# Mutating a nanobody against a MazF-family toxin

The target is a MazF-family toxin from a toxin-antitoxin system of Lactobacillaceae.

Target sequence: MKIENTDIVYAYVRFSDKSGGKSRPVLIFQMPGYPLIAYKITSRYDNKPDYLKRVFYEIKHWQEAGLRKKSWVDTAFKIDMNRLQIVSIFGQLHIEDVIGLRDFINQL

Starting nanobody: EVQLVESGGGQVETGGSLRLSCQASGSTSSIEVMAWFRQRPGKEREFVATINISRGIPTYGSSVKGRFTISRDNAKSTVYLQMNSLKPEDTAVYYCYAEWSARFSWGQGTQVTVSS

The target's site comprised a helical face around Ile95, Ile99 and Arg102, a loop from Gln30 to Gly33, and a polar N-terminal stretch including Glu4 and Asp7. Numbering is sequential along each chain, not by an antibody scheme. Every structure and outcome here is a model prediction, not an experimental result. Each mutant was compared with the parent, the best design up to that point.

## 1. Ala102His

The Ala102His mutant was predicted to bind far worse. In the binder's CDR3, alanine had nestled against target Gln30, Met31 and Pro32. Histidine no longer packed on Met31, suggesting that its ring fitted this loop poorly.

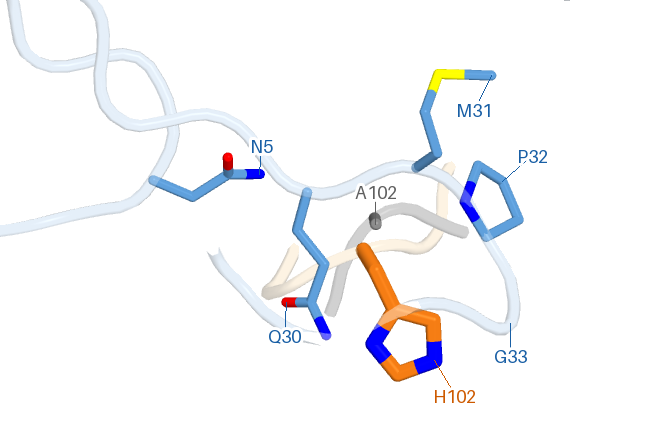
Ala102His beside target Gln30, Met31 and Pro32, with the old side chain gray, the new one orange and target residues blue. Each close-up shows one of several predicted models, with close polar atoms joined by dashes; only those that persist from model to model count as bonds in the text.

## 2. Ala102Thr

Ala102Thr rendered the binder much less potent in the model. Threonine also lost target Met31, and new contacts elsewhere with target Ile95 and Asn5 did not compensate. Even a small branched side chain seemed too bulky.

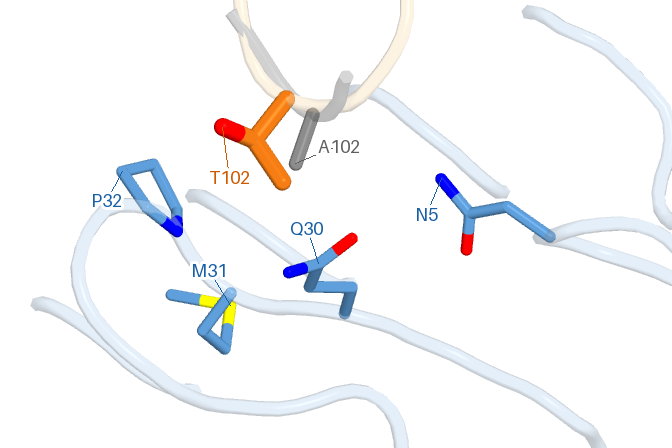
Ala102Thr beside target Gln30, Met31 and Pro32.

## 3. Tyr97Arg + Ser101Tyr

Applied to the parent, Tyr97Arg + Ser101Tyr strongly disfavored predicted binding. In CDR3, Tyr97 had covered target Ile95 and Ile99 and hydrogen-bonded to target Arg102, while Ser101 only grazed target Gln30. The mutant could not be placed reliably. Arginine plausibly clashed with that greasy, positively bordered patch, but neither mutation was tested alone.

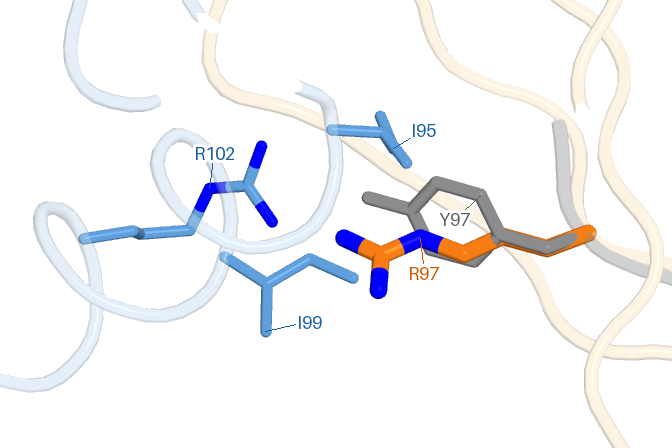
Tyr97Arg near target Ile95, Ile99 and Arg102, with the mutant laid onto the parent's pose.

## 4. Arg55Tyr

Arg55Tyr yielded a much looser predicted binder. This CDR2 arginine had lain against target Glu4 and formed salt bridges with Glu4 and Asp7. Neutral tyrosine cannot pair charges, which may be why the model found no dependable binding arrangement.

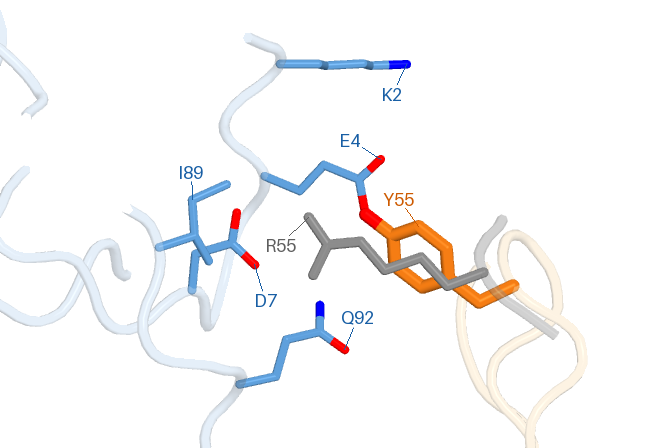
Arg55Tyr near target Glu4 and Asp7.

## 5. Thr50Ser + Arg55Met

Thr50Ser + Arg55Met greatly weakened modelled binding. The pose again became uncertain. Serine trimmed a methyl group from a CDR2 residue that had touched target Ile95, while methionine kept much of arginine's length without its charge. Their separate effects were unresolved.

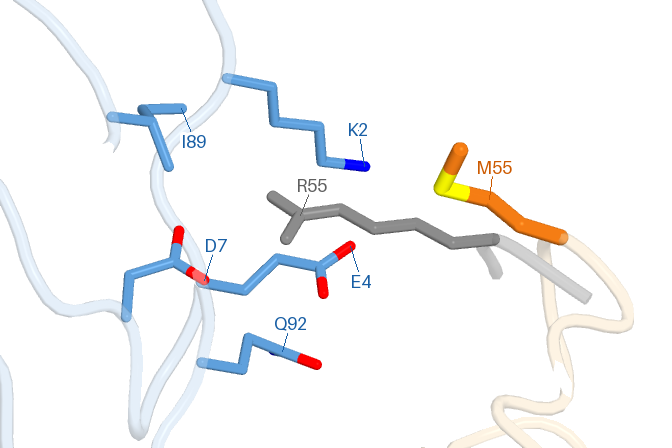
Arg55Met near target Glu4 and Asp7, with the mutant laid onto the parent's pose.

## 6. Glu32Asn

The Glu32Asn mutant was expected to bind more strongly than the parent. In CDR1, glutamate had made no lasting contact, and asparagine merely brushed target Asn5. Binder Glu99 gained packing on target Ile95, while binder Ala102 lost target Pro32. These shifts explained little, though shedding a negative charge near the target's acidic stretch may have helped. This mutant became the parent.

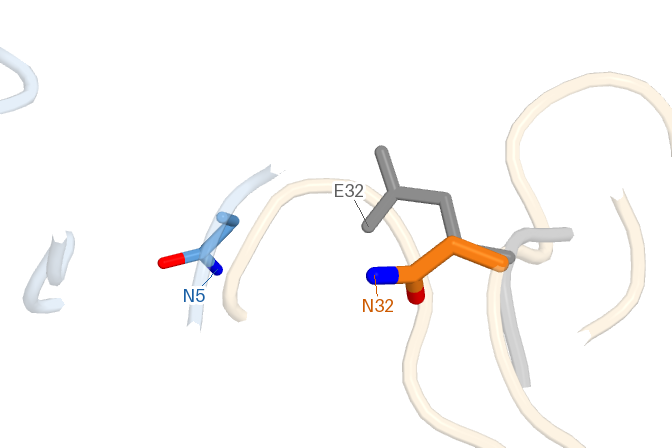
Glu32Asn beside target Asn5.

## 7. Thr59Phe + Phe104Leu

The Thr59Phe + Phe104Leu mutant was predicted to bind worse. CDR2 position 59 traded a glancing contact with target His94 for packing on target Glu64. In CDR3, leucine scarcely reached target Arg102, where phenylalanine had packed, and binder Tyr97 lost its hydrogen bond to that arginine. Either mutation could have been responsible.

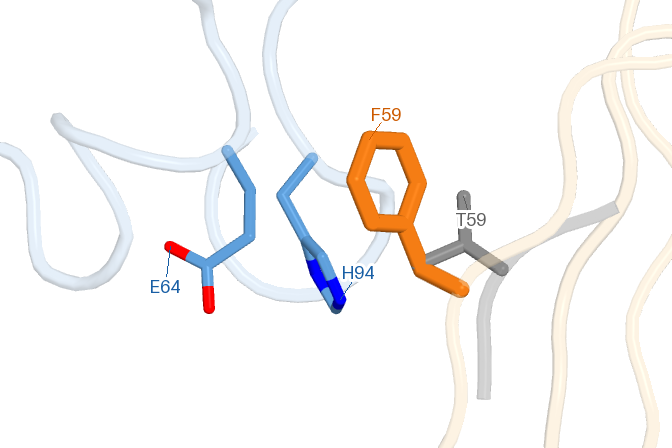
Thr59Phe near target Glu64 and His94.

## 8. Ala102Gly

Ala102Gly made the binder more potent in the model. Alanine had been packing on target Gln30, whereas glycine lightly touched target Asn5, Gln30, Met31, Pro32 and Arg102. Binder Arg103 settled onto target Pro32, although binder Glu99 left target Ile95. Together with the histidine and threonine mutants, this suggested a cramped spot best suited to bare backbone. Gly102 joined Asn32 in the parent.

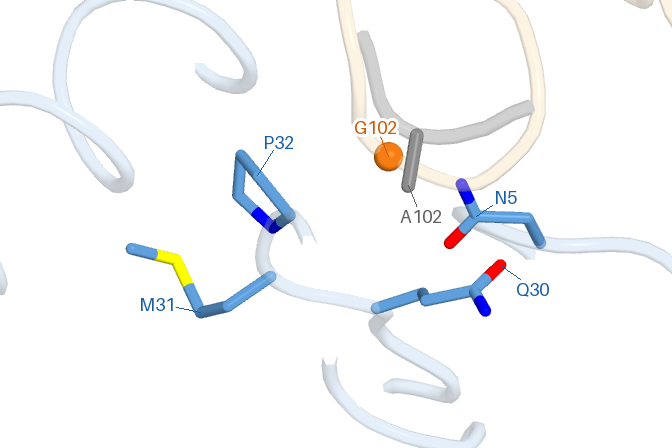
Ala102Gly beside target Asn5, Gln30, Met31 and Pro32.

## 9. Ser101Leu + Phe104Gln

Ser101Leu + Phe104Gln was roughly neutral for predicted binding. Leucine, like serine, skimmed the target's Gln30 loop, and glutamine only grazed target Ile99 and Arg102. That arginine exchanged its hydrogen bond with binder Tyr97 for one with the backbone of binder Gly102, perhaps an even trade. The parent stayed unchanged.

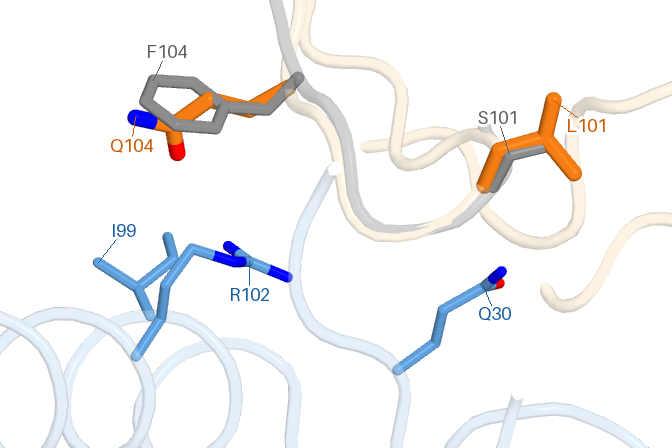
Ser101Leu + Phe104Gln near target Gln30, Ile99 and Arg102.

## 10. Ser101Leu

Ser101Leu alone yielded a predicted binder about equivalent to the parent. Both side chains made only fleeting contact with target Gln30, Met31 and Pro32, so the added hydrophobic bulk apparently found nothing to fill.

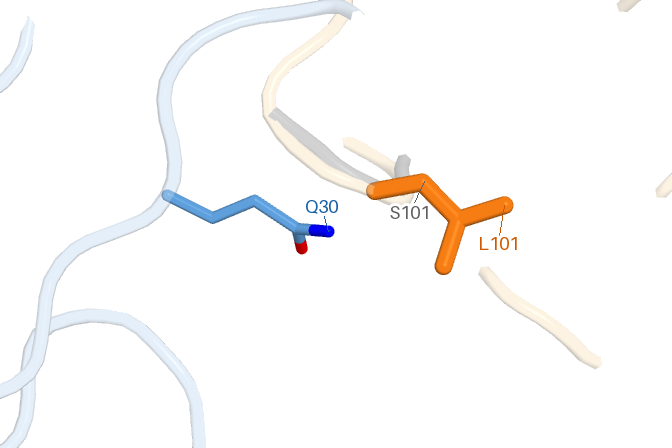
Ser101Leu beside target Gln30.

## 11. Ser54Arg

Ser54Arg left modelled binding essentially as it was. The CDR2 serine's hydrogen bond to target Glu4 disappeared, and arginine sat near the like-charged target Lys2. Both changes looked unfavorable, so the contacts did not explain the tolerance.

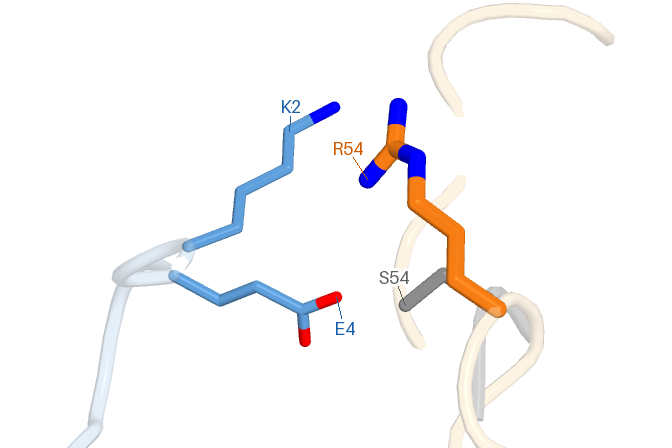
Ser54Arg near target Lys2 and Glu4.

## 12. Arg103Tyr

The Arg103Tyr mutant was expected to bind on par with the parent. Tyrosine preserved this CDR3 position's packing on target Pro32 and added a hydrogen bond to the backbone of target Gly33. Surface contact seemingly mattered more here than charge.

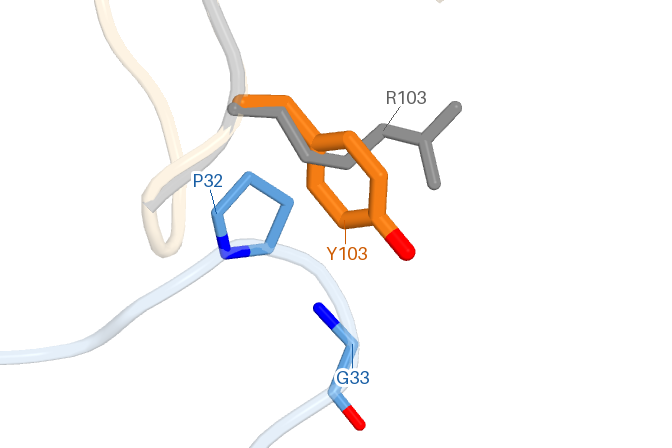
Arg103Tyr beside target Pro32 and Gly33.

## 13. Arg55Tyr

On the current parent, the Arg55Tyr mutant was predicted to bind far worse. Arginine had held target Glu4, Asp7 and the Lys2 backbone. Tyrosine hydrogen-bonded to Asp7 and leaned on target Gln92, but binder Asn52 lost Glu4 and binder Arg103 lost target Pro32. A neutral hydrogen bond appeared to be a poor substitute for salt bridges.

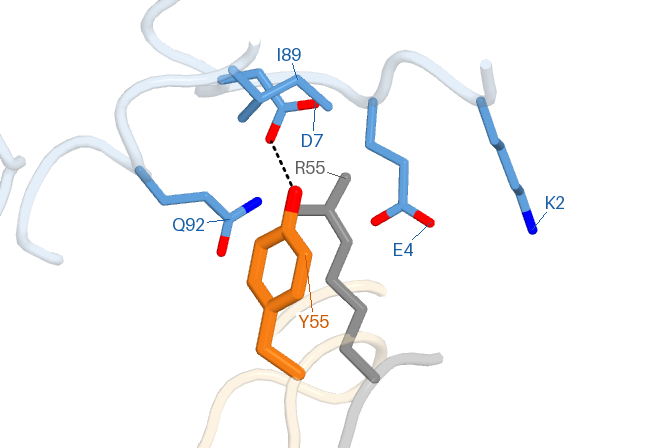
Arg55Tyr among target Lys2, Glu4, Asp7 and Gln92.

## 14. Asn52Ser + Ser101His

Asn52Ser + Ser101His rendered the binder less potent in the model. The CDR2 asparagine had hydrogen-bonded to target Glu4 and Gln92, which the shorter serine hardly reached. Histidine kept only a light touch on target Gln30. The lost hydrogen bonds were the likelier cause, though neither mutation was isolated.

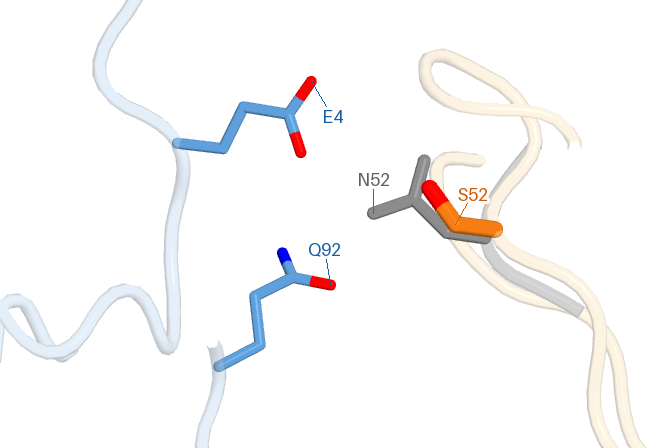
Asn52Ser near target Glu4 and Gln92.

## 15. Arg55Ala

Arg55Ala strongly disfavored predicted binding. Alanine made no stable contact, and the links from binder Asn52 to target Glu4 and binder Arg103 to target Pro32 vanished again. With small and large replacements both faring badly, the missing long, charged side chain was the simplest explanation.

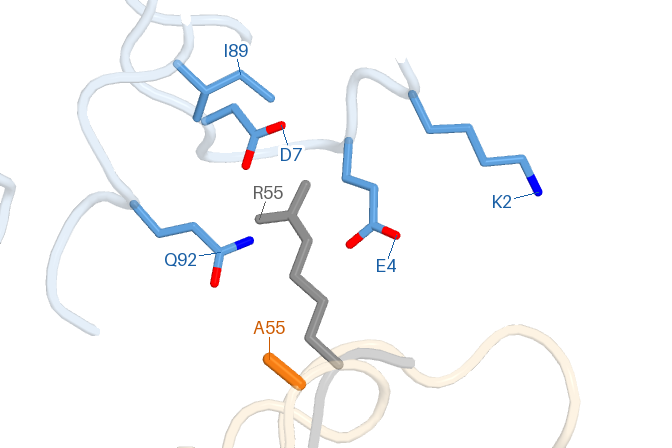
Arg55Ala near target Lys2, Glu4 and Asp7.

## 16. Asn32His + Arg55Ser

Asn32His + Arg55Ser yielded a far looser predicted binder. Asparagine had only brushed target Asn5, whereas arginine had gripped target Glu4 and Asp7. No trustworthy pose emerged. Losing arginine probably sufficed, leaving histidine's effect unknown.

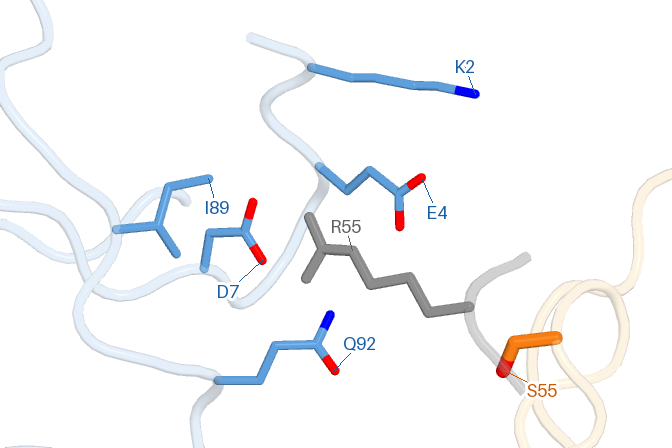
Arg55Ser near target Glu4 and Asp7.

## 17. Glu99Leu

Glu99Leu left modelled binding about the same. This CDR3 position gave up a salt bridge with target Arg102 and packed on target Val98 instead, while the backbone of binder Gly102 gained a hydrogen bond to target Gln30. The gains and loss apparently balanced, and the parent was retained.

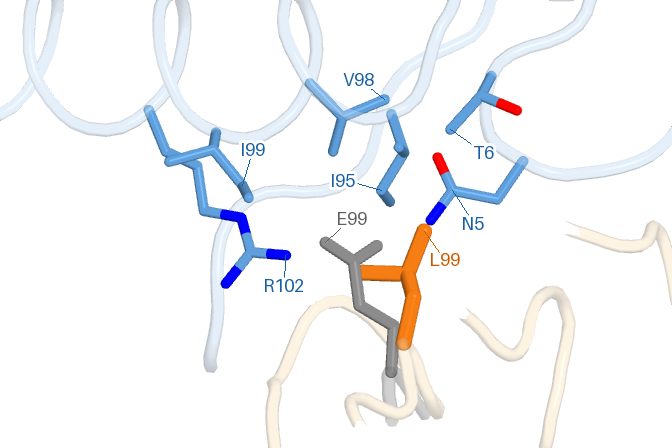
Glu99Leu near target Val98 and Arg102.

## 18. Phe104Tyr

The Phe104Tyr mutant was expected to match the parent's binding. Both rings rested on target Arg102, and the added hydroxyl found no evident partner.

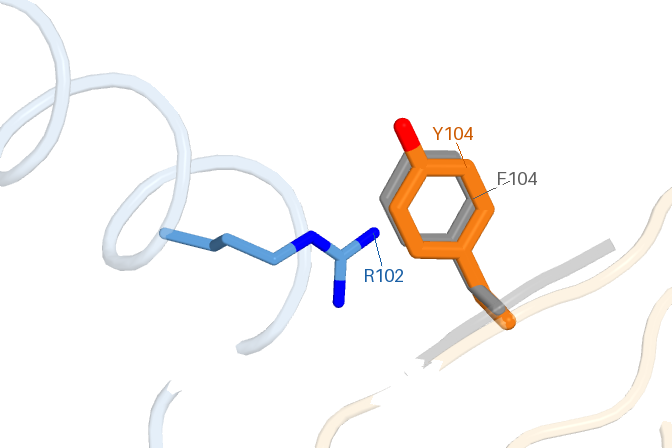
Phe104Tyr beside target Arg102.

## 19. Glu99Leu + Phe104Gln

The Glu99Leu + Phe104Gln mutant was predicted to bind better. Leucine again swapped the salt bridge for packing on target Val98, and glutamine took over phenylalanine's packing on target Arg102. Binder Tyr97 lost its hydrogen bond to that arginine, but the backbone of binder Gly102 now bonded to both target Gln30 and Arg102. Glu99Leu had been neutral alone, as had Phe104Gln alongside Ser101Leu, so the two may have cooperated in seating CDR3. Both were kept.

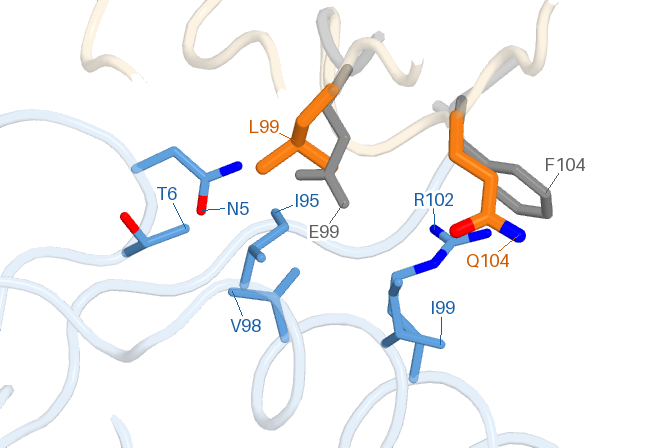
Glu99Leu + Phe104Gln near target Val98, Ile99 and Arg102.

## The final design

The best design overall carried Glu32Asn + Glu99Leu + Ala102Gly + Phe104Gln. It had a confidently modelled interface and was predicted to bind far better than the starting nanobody.

Final sequence: EVQLVESGGGQVETGGSLRLSCQASGSTSSINVMAWFRQRPGKEREFVATINISRGIPTYGSSVKGRFTISRDNAKSTVYLQMNSLKPEDTAVYYCYALWSGRQSWGQGTQVTVSS

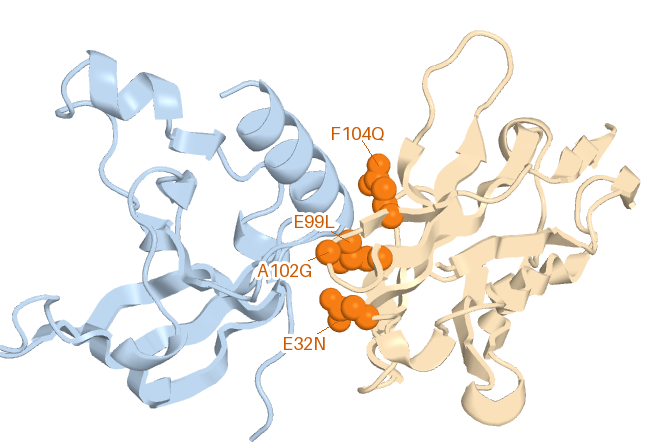
The final complex, with the target pale blue, the binder pale orange and side chains that differ from the start as orange spheres.

## What this target wants

At the target's acidic Glu4 and Asp7, the predictions favored a long, positive side chain, binder Arg55, supported by hydrogen bonds from binder Asn52. On the helix, they favored hydrophobic cover: binder Val33, Phe37, Phe47 and Tyr97 gathered around target Ile95 and Ile99, although none was mutated alone.

In the binder's CDR3, they favored glycine at 102, whose backbone could reach target Gln30 and Arg102, and Leu99 paired with Gln104. In CDR1, neutral asparagine was preferred to glutamate at 32. Binder positions 54, 101 and 103 tolerated the single mutations tried.

The predictions argued most clearly against removing binder Arg55 or adding bulk at binder position 102. Less certainly, they argued against shortening binder Asn52 or replacing binder Tyr97 with a positive charge.